Biochemist: The target is a heme-binding protein from Pseudomonadota. Its site is mostly helical, with a hydrophobic stretch flanked by polar and charged residues.

The target sequence is: MELPTKKVLTLEAAKAAMAACEATANRNGWKVVIAIVDDGGHAILVQRLDGTQWSSIDTALGKARAAIAWKRPTRLLEEMVNTGRTSFLSVPGPFAFLQGAVPVETGGQVIGAIGVSGVKASDDEIVAIAGAAVIT

The starting design, a 77-residue minibinder, is: SKERRDFAIRVNKNAIRNAMKAWREVAEEKGMSKADKKEAFQSLRNFMEQSVEALKEAGSKDVPAIRAELAALYATS

Predicted complex (target, then binder):
């Protein structure tokens, strides 16, 4: 039996993604928490920009965990709830089904996720997209 | 340096590609209010325009083609 291989979201790659997230947030004056998780949903980095409310810490982590757990932008998970599948909220786990997180992909393989919280959900997602783009 | 410019080009092209995908997904979302969609489109557009400016500064030859793709995309909202 030959088992598949997977790529790993390293600390070095996560630092590069974090720098892009931070630059995008700073360029727009957005105060956010940025959470980067590996493919198991475990935190690699969490960065709270000065001035961000602390409630965004667990929210960013919860968004990132949801993005990697379902391998989808959390905007799509939020849409599922908003269009009537409210039973989805009963899924056990530390998930925030709120826009602002995206998977990190390389070569068609999802290797982690970035979750962002602190400003409007659409702007949170912009920061996450900017960070994820570093991983090509 | 050349390596840094080439990396910046790849990253900004990837950012635009991902933001265009997000735009199409927002356009099709049934659970977002009209006001929320408008804000999402504005945020995505602003971000993609910033990414195009970064491509221009890095010297990418693909800016005209990307501009054409974005013009077509913006017309779908």
């Amino acid at each position: 039996m030959e088992l598949p291989t997977k790529k790993v979201l390293t600390l070095e790659a996560a630092k590069a993604a974090m720098a892009a997230c931070e630059a995008t947030a700073n360029r727009n004056g957005w105060k956010v928490v940025i959470a980067i998780v590996d493919d198991g949903g475990h935190a690699i980095l969490v960065q709270r920009l000065d001035g961000t409310q602390w409630s965004s810490i667990d929210t960013a982590l919860g968004k990132a965990r949801a993005a990697i757990a379902w391998k989808r932008p959390t905007r799509l998970l939020e849409e599922m709830v908003n269009t009537g599948r409210t039973s989805f909220l009963s899924v056990p786990g530390p998930f925030a089904f709120l826009q602002g997180a995206v998977p990190v992909e390389t070569g068609g393989q999802v290797i982690g996720a970035i979750g962002v919280s602190g400003v409007k959900a659409s702007d949170d997602e912009i920061v996450a997209i900017a960070g994820a783009a570093v991983i090509t | 340096s050349k390596e840094r410019r080439d990396f910046a080009i790849r990253v900004n092209k990837n950012a635009i590609r991902n933001a265009m995908k997000a735009w199409r997904e927002v356009a099709e979302e049934k659970g977002m209010s009209k006001a929320d969609k408008k804000e999402a489109f504005q945020s995505l557009r602003n971000f993609m325009e910033q990414s195009v400016e970064a491509l221009k500064e890095a010297g990418s030859k693909d800016v005209p083609a990307i501009r054409a793709e974005l013009a077509a995309l913006y017309a779908t909202s």

Structural biologist: All the structures and binding outcomes here are computed predictions, and none comes from an experiment.

Biochemist: Call the best design so far the template, beginning with this one. How does the edit of binder Asn18 to Asp rank against it?

Structural biologist: Far below it in predicted binding. Asn18, in the first helix, only grazes target Ile129 and Ala133, and with Asp the binder has no reliable placement. A negative charge is probably costly beside these nonpolar residues.

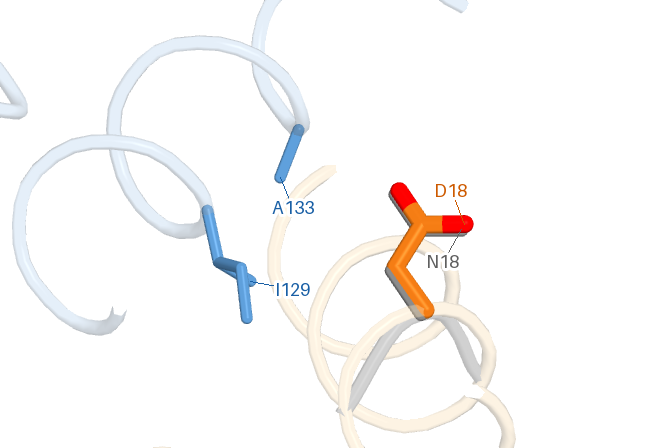
Binder Asn18 to Asp, overlaid on the template's pose near target Ile129 and Ala133, with the old side chain gray, the new one orange and target residues blue. Dashes in these pictures mark polar contacts in a single prediction; the discussion ignores those that don't recur across predictions.

Biochemist: Should I expect binder Val11 to Ala to boost binding?

Structural biologist: No, expect a decline. Val11, in the first helix, rests against target Ala133 and Val134, whereas Ala reaches only Val134. Binder Phe7 gains contact with that valine, but binder Ser43 loses target Ile126. The smaller side chain seems to cover the hydrophobic surface less well.

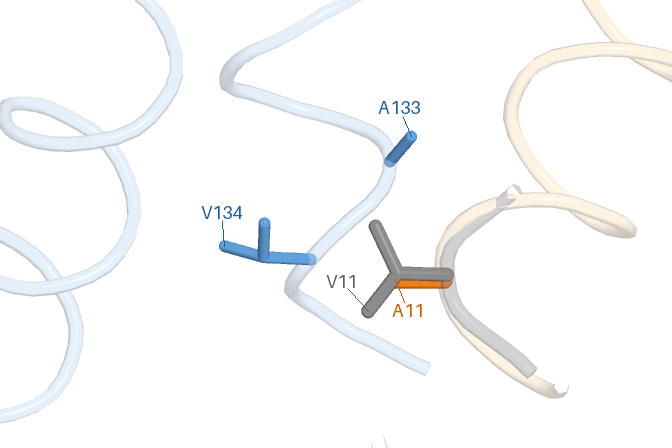
Binder Val11 to Ala, with target Ala133 and Val134.

Biochemist: Any binding penalty from binder Phe47 to Lys?

Structural biologist: Yes, a large predicted penalty. From the second helix, Phe47 lies across target Ile126, Ile129 and Ala130. The Lys variant yields no trustworthy complex, plausibly because it brings a charge to a patch suited to hydrocarbon.

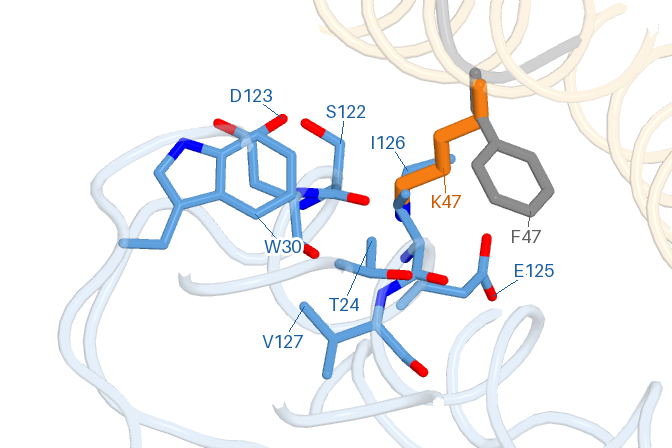
Binder Phe47 to Lys, overlaid on the template's pose, with target residues including Asp123, Glu125 and Ile126.

Biochemist: What is the net effect of changing binder Ala22 to His?

Structural biologist: A heavy net loss in predicted binding. Ala22, in the first helix, sits just within reach of target Arg75 and Ile129. With His, the binder's position becomes uncertain, so I can only infer that the ring needs more room than is available.

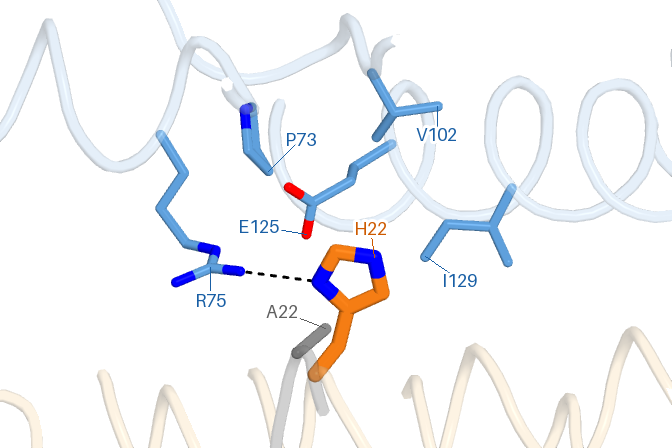
Binder Ala22 to His, with target residues including Arg75, Glu125 and Ile129.

Biochemist: Where does binder Gly31 to Asp rank?

Structural biologist: Far below the template, as modelled. This loop glycine lightly brushes target Glu79, Asn82 and Thr83. Asp settles against Thr83, while binder Ser43 loses contact with target Ile126 and binder Gln50 loses its hydrogen bond to target Asn28. Repulsion between the new carboxylate and target Glu79 is a possible cause.

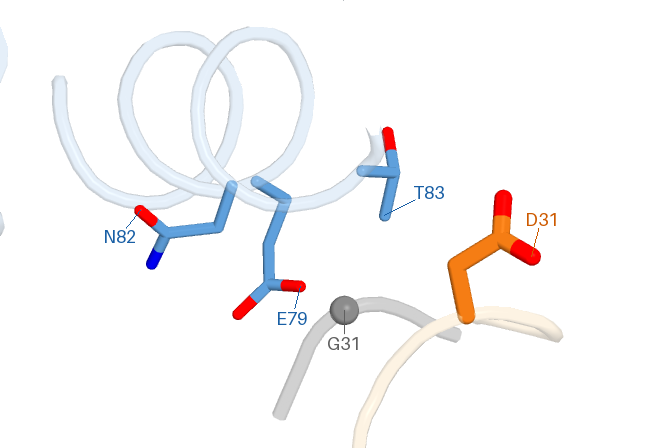
Binder Gly31 to Asp, with target Glu79, Asn82 and Thr83.

Biochemist: Is a boost likely from binder Ala15 to Gly?

Structural biologist: Yes, a boost is predicted, and Gly15 joins the template. Either residue at this first-helix position only skims target Ile129 and Ala133. Binder Asn14 gains a hydrogen bond to the backbone of target Ile135, while binder Gln50 loses its bond to target Asn28. Glycine usually destabilizes helices, but removing the methyl may let this one sit more favorably.

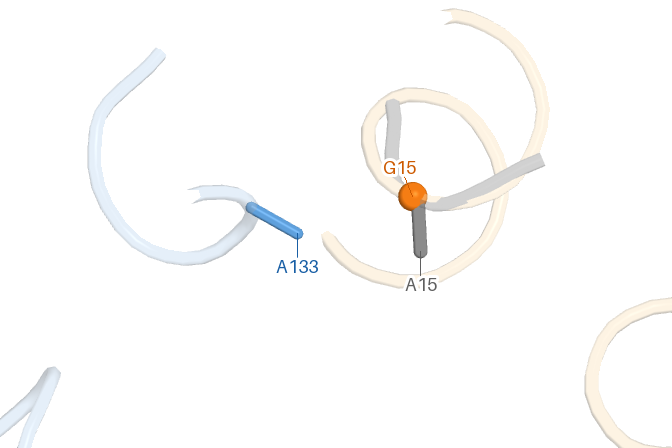
Binder Ala15 to Gly, with target Ala133.

Biochemist: Does binder Glu25 to Pro carry a penalty?

Structural biologist: Yes, a severe one is expected. Glu25 forms a salt bridge with target Arg75 and leans on target Leu76, and the Pro variant cannot be placed with confidence. Proline removes the charge and may also distort the first helix. This trial cannot separate those effects.

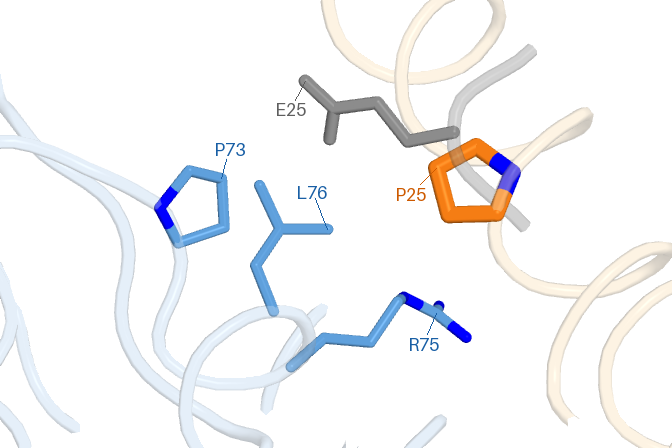
Binder Glu25 to Pro, with target Pro73, Arg75 and Leu76.

Biochemist: What is the net result of binder Glu29 to Ser?

Structural biologist: A large gain in computed binding, so the template takes on Ser29. In the loop, Glu29 contacts target Arg75, Leu76 and Glu79, forming a salt bridge with the arginine but sitting close to the glutamate's like charge. Ser hydrogen-bonds to Glu79 instead. Binder Ser43 gains contact with target Ser122, while binder Glu25 loses target Leu76 and the backbone of binder Lys30 loses its bond to target Glu79. Trading repulsion for a hydrogen bond apparently outweighs the losses, salt bridge included.

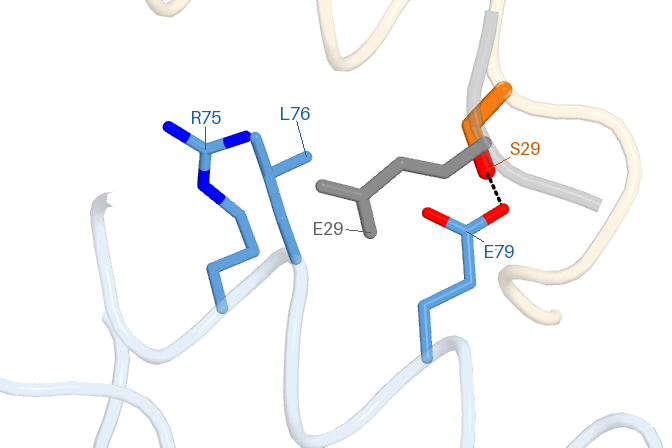
Binder Glu29 to Ser, with target Arg75, Leu76 and Glu79.

Biochemist: How does binder Ala40 to Asn compare with that template?

Structural biologist: It ranks above it in predicted binding, and Asn40 is carried forward. Ala40, in the second helix, hardly reaches target Ser122. Asn hydrogen-bonds to target Gln99, which suggests that its longer, polar side chain finds a partner unavailable to a methyl group.

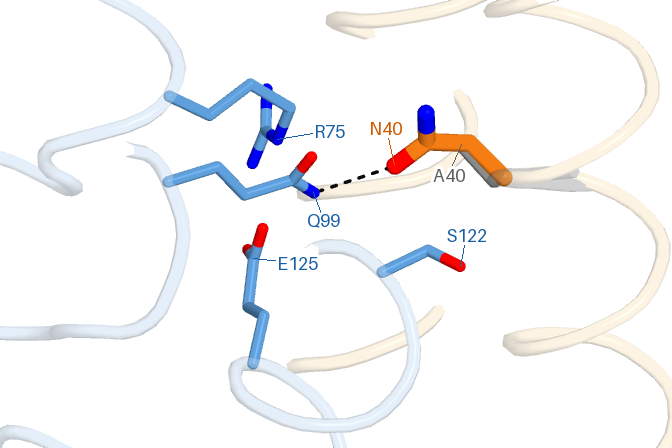
Binder Ala40 to Asn, with target Arg75, Gln99, Ser122 and Glu125.

Biochemist: Should binder Asn14 to Arg improve binding?

Structural biologist: No, expect no real change, and the template stays. Asn14, in the first helix, hydrogen-bonds to the target backbone at Ala133 and Ile135 and lies against target Ala133 and Thr136. Arg keeps these contacts, except that the Ala133 bond gives way to one with the backbone of target Glu105. That looks like an even exchange.

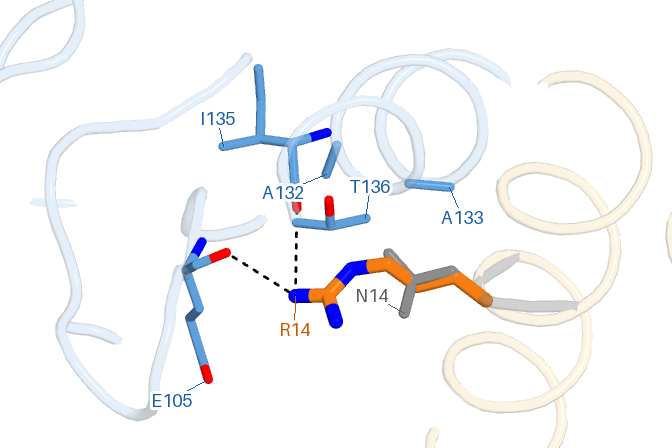
Binder Asn14 to Arg, with target residues including Glu105, Ala133, Ile135 and Thr136.

Biochemist: Any penalty if binder Asn14 goes to Ser instead?

Structural biologist: None is predicted, and no bonus either, so Asn14 remains. Ser still touches target Ala133 and bonds to its backbone, but gives up target Ile135 and Thr136. Those contacts seem dispensable, which also cautions against crediting the Ile135 bond for the gain from binder Gly15.

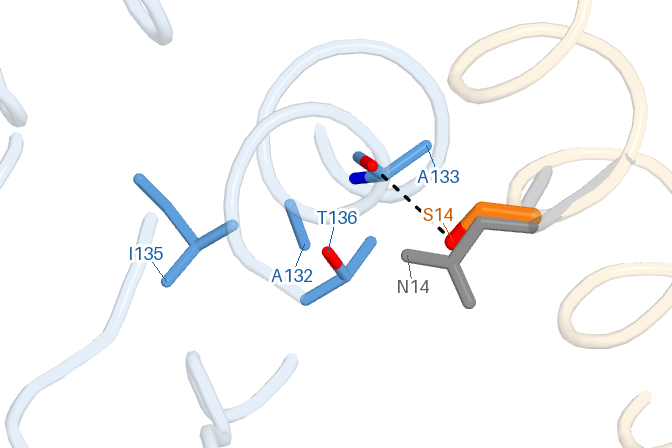
Binder Asn14 to Ser, with target Ala132, Ala133, Ile135 and Thr136.

Biochemist: On balance, what does binder Phe47 to Leu do?

Structural biologist: It has essentially no net effect on modelled binding, and Phe stays. Leu retains target Ile126 and Ile129 but not Ala130. Binder Asn46 now meets target Ile126, and binder Gln50 rests on target Arg27 while losing its bond to target Asn28. Set beside the Lys result, this suggests that hydrophobic character matters more here than an aromatic ring.

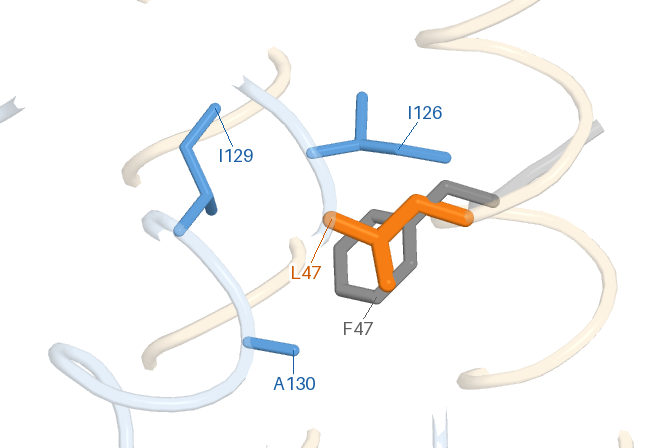
Binder Phe47 to Leu, with target Ile126, Ile129 and Ala130.

Biochemist: How should I rank binder Phe7 to Trp?

Structural biologist: About level with the template in the predictions, so it is not adopted. Phe7, in the first helix, makes only glancing contact with target Val134. The larger Trp sits against it, while binder Gln50 loses its hydrogen bond to target Arg27. Extra bulk here seems to add little overall.

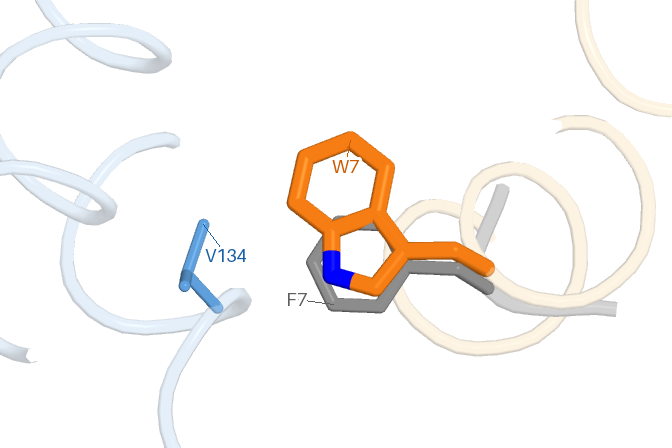
Binder Phe7 to Trp, with target Val134.

Biochemist: Can I expect a boost from binder Asn46 to Thr?

Structural biologist: No, expect much the same binding, and Asn46 is retained. In the second helix it hydrogen-bonds to target Asn28, whereas Thr finds no lasting partner. Binder Gln50 also loses its bonds to target Arg27 and Asn28. Perhaps water satisfies these polar groups about equally well.

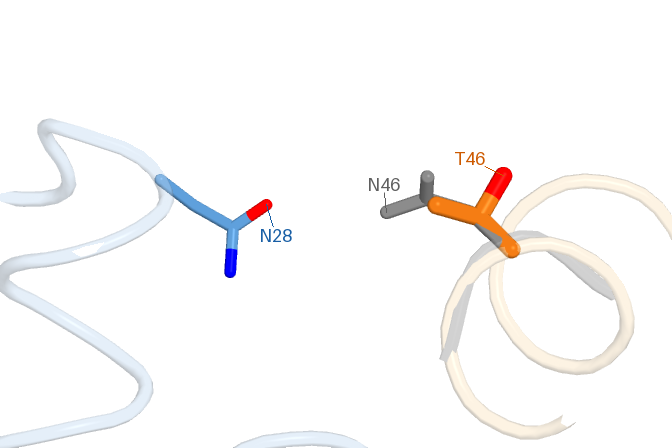
Binder Asn46 to Thr, with target Asn28.

Biochemist: Is there a cost to changing binder Gly31 to Thr?

Structural biologist: Neither a cost nor a bonus is predicted, so Gly stays. In this template its backbone hydrogen-bonds to target Glu79. Thr also bonds to Glu79 and nestles against target Thr83. The loop can evidently hold a side chain, which points to charge as the trouble with Asp, although that trial uses an earlier template.

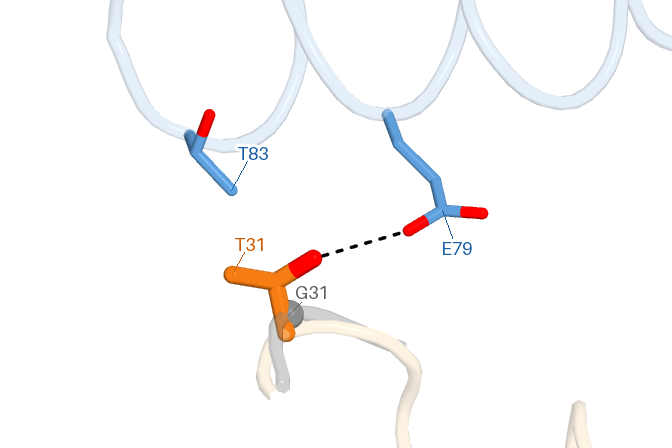
Binder Gly31 to Thr, with target Glu79 and Thr83.

Biochemist: What net change comes from binder Gln50 to His?

Structural biologist: Practically none in computed binding, and the template keeps Gln. From the second helix, Gln50 now hydrogen-bonds to target Arg27 and Asn28. His bonds to Arg27 and lies against it, letting go of Asn28. This polar patch appears to accept either arrangement.

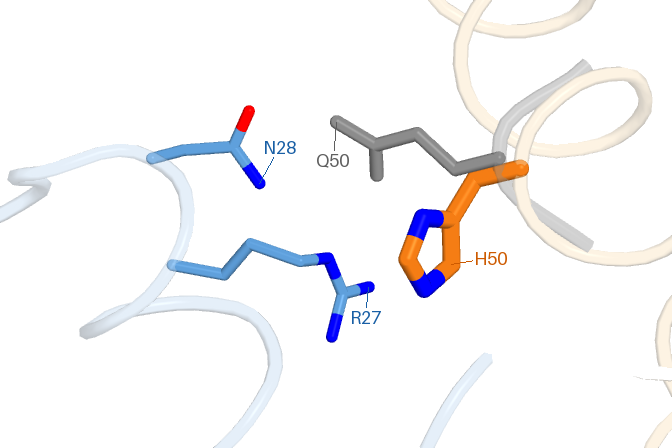
Binder Gln50 to His, with target Arg27 and Asn28.

Biochemist: Where does binder Asn18 to Val stand against the template?

Structural biologist: Roughly level in predicted binding, so Asn remains. Where Asn only brushes target Ile129 and Ala133, Val makes fuller contact with Ile129, while binder Gln50 loses its bonds to target Arg27 and Asn28. Since Asn and Val are tolerated and Asp is not, avoiding negative charge seems to be what counts.

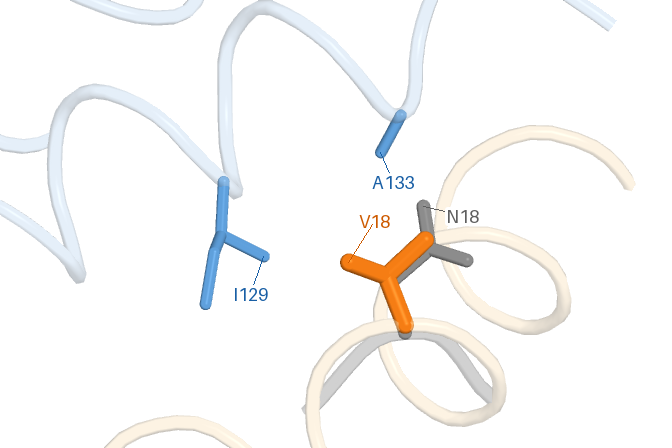
Binder Asn18 to Val, with target Ile129 and Ala133.

Biochemist: Which design ranks best overall?

Structural biologist: The one combining binder Ala15 to Gly, Glu29 to Ser and Ala40 to Asn. It is predicted to bind far better than the start, and its interface is modelled with confidence.

Its sequence is: SKERRDFAIRVNKNGIRNAMKAWREVAESKGMSKADKKENFQSLRNFMEQSVEALKEAGSKDVPAIRAELAALYATS

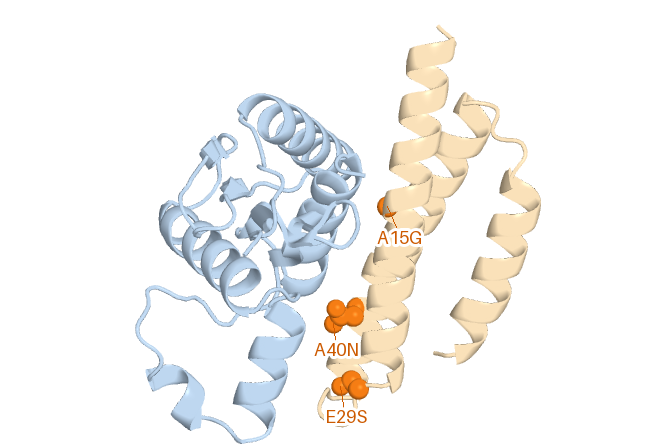
The whole final complex, with the target pale blue, the binder pale orange and the side chains that differ from the start as orange spheres.

Biochemist: So what does this target want from a binder?

Structural biologist: The predictions favor hydrophobic cover for the target helix running through Ile126 and Val134: Phe or Leu at binder position 47, and Val over Ala at 11. Nearby on the binder, they prefer Gly to Ala at 15, a small residue at 22 and an uncharged one at 18.

Among polar contacts, they favor binder Glu25 facing target Arg75, a small neutral hydrogen-bonding residue like binder Ser29 facing target Glu79, and binder Asn40 reaching target Gln99. Binder positions 7, 14, 46 and 50 tolerate the alternatives tried without a predicted gain.

On the binder, the predictions argue against Lys at 47, Asp at 18, a bulky ring at 22, Pro at 25, and acidic side chains at 29 or 31, close to the target's Glu79.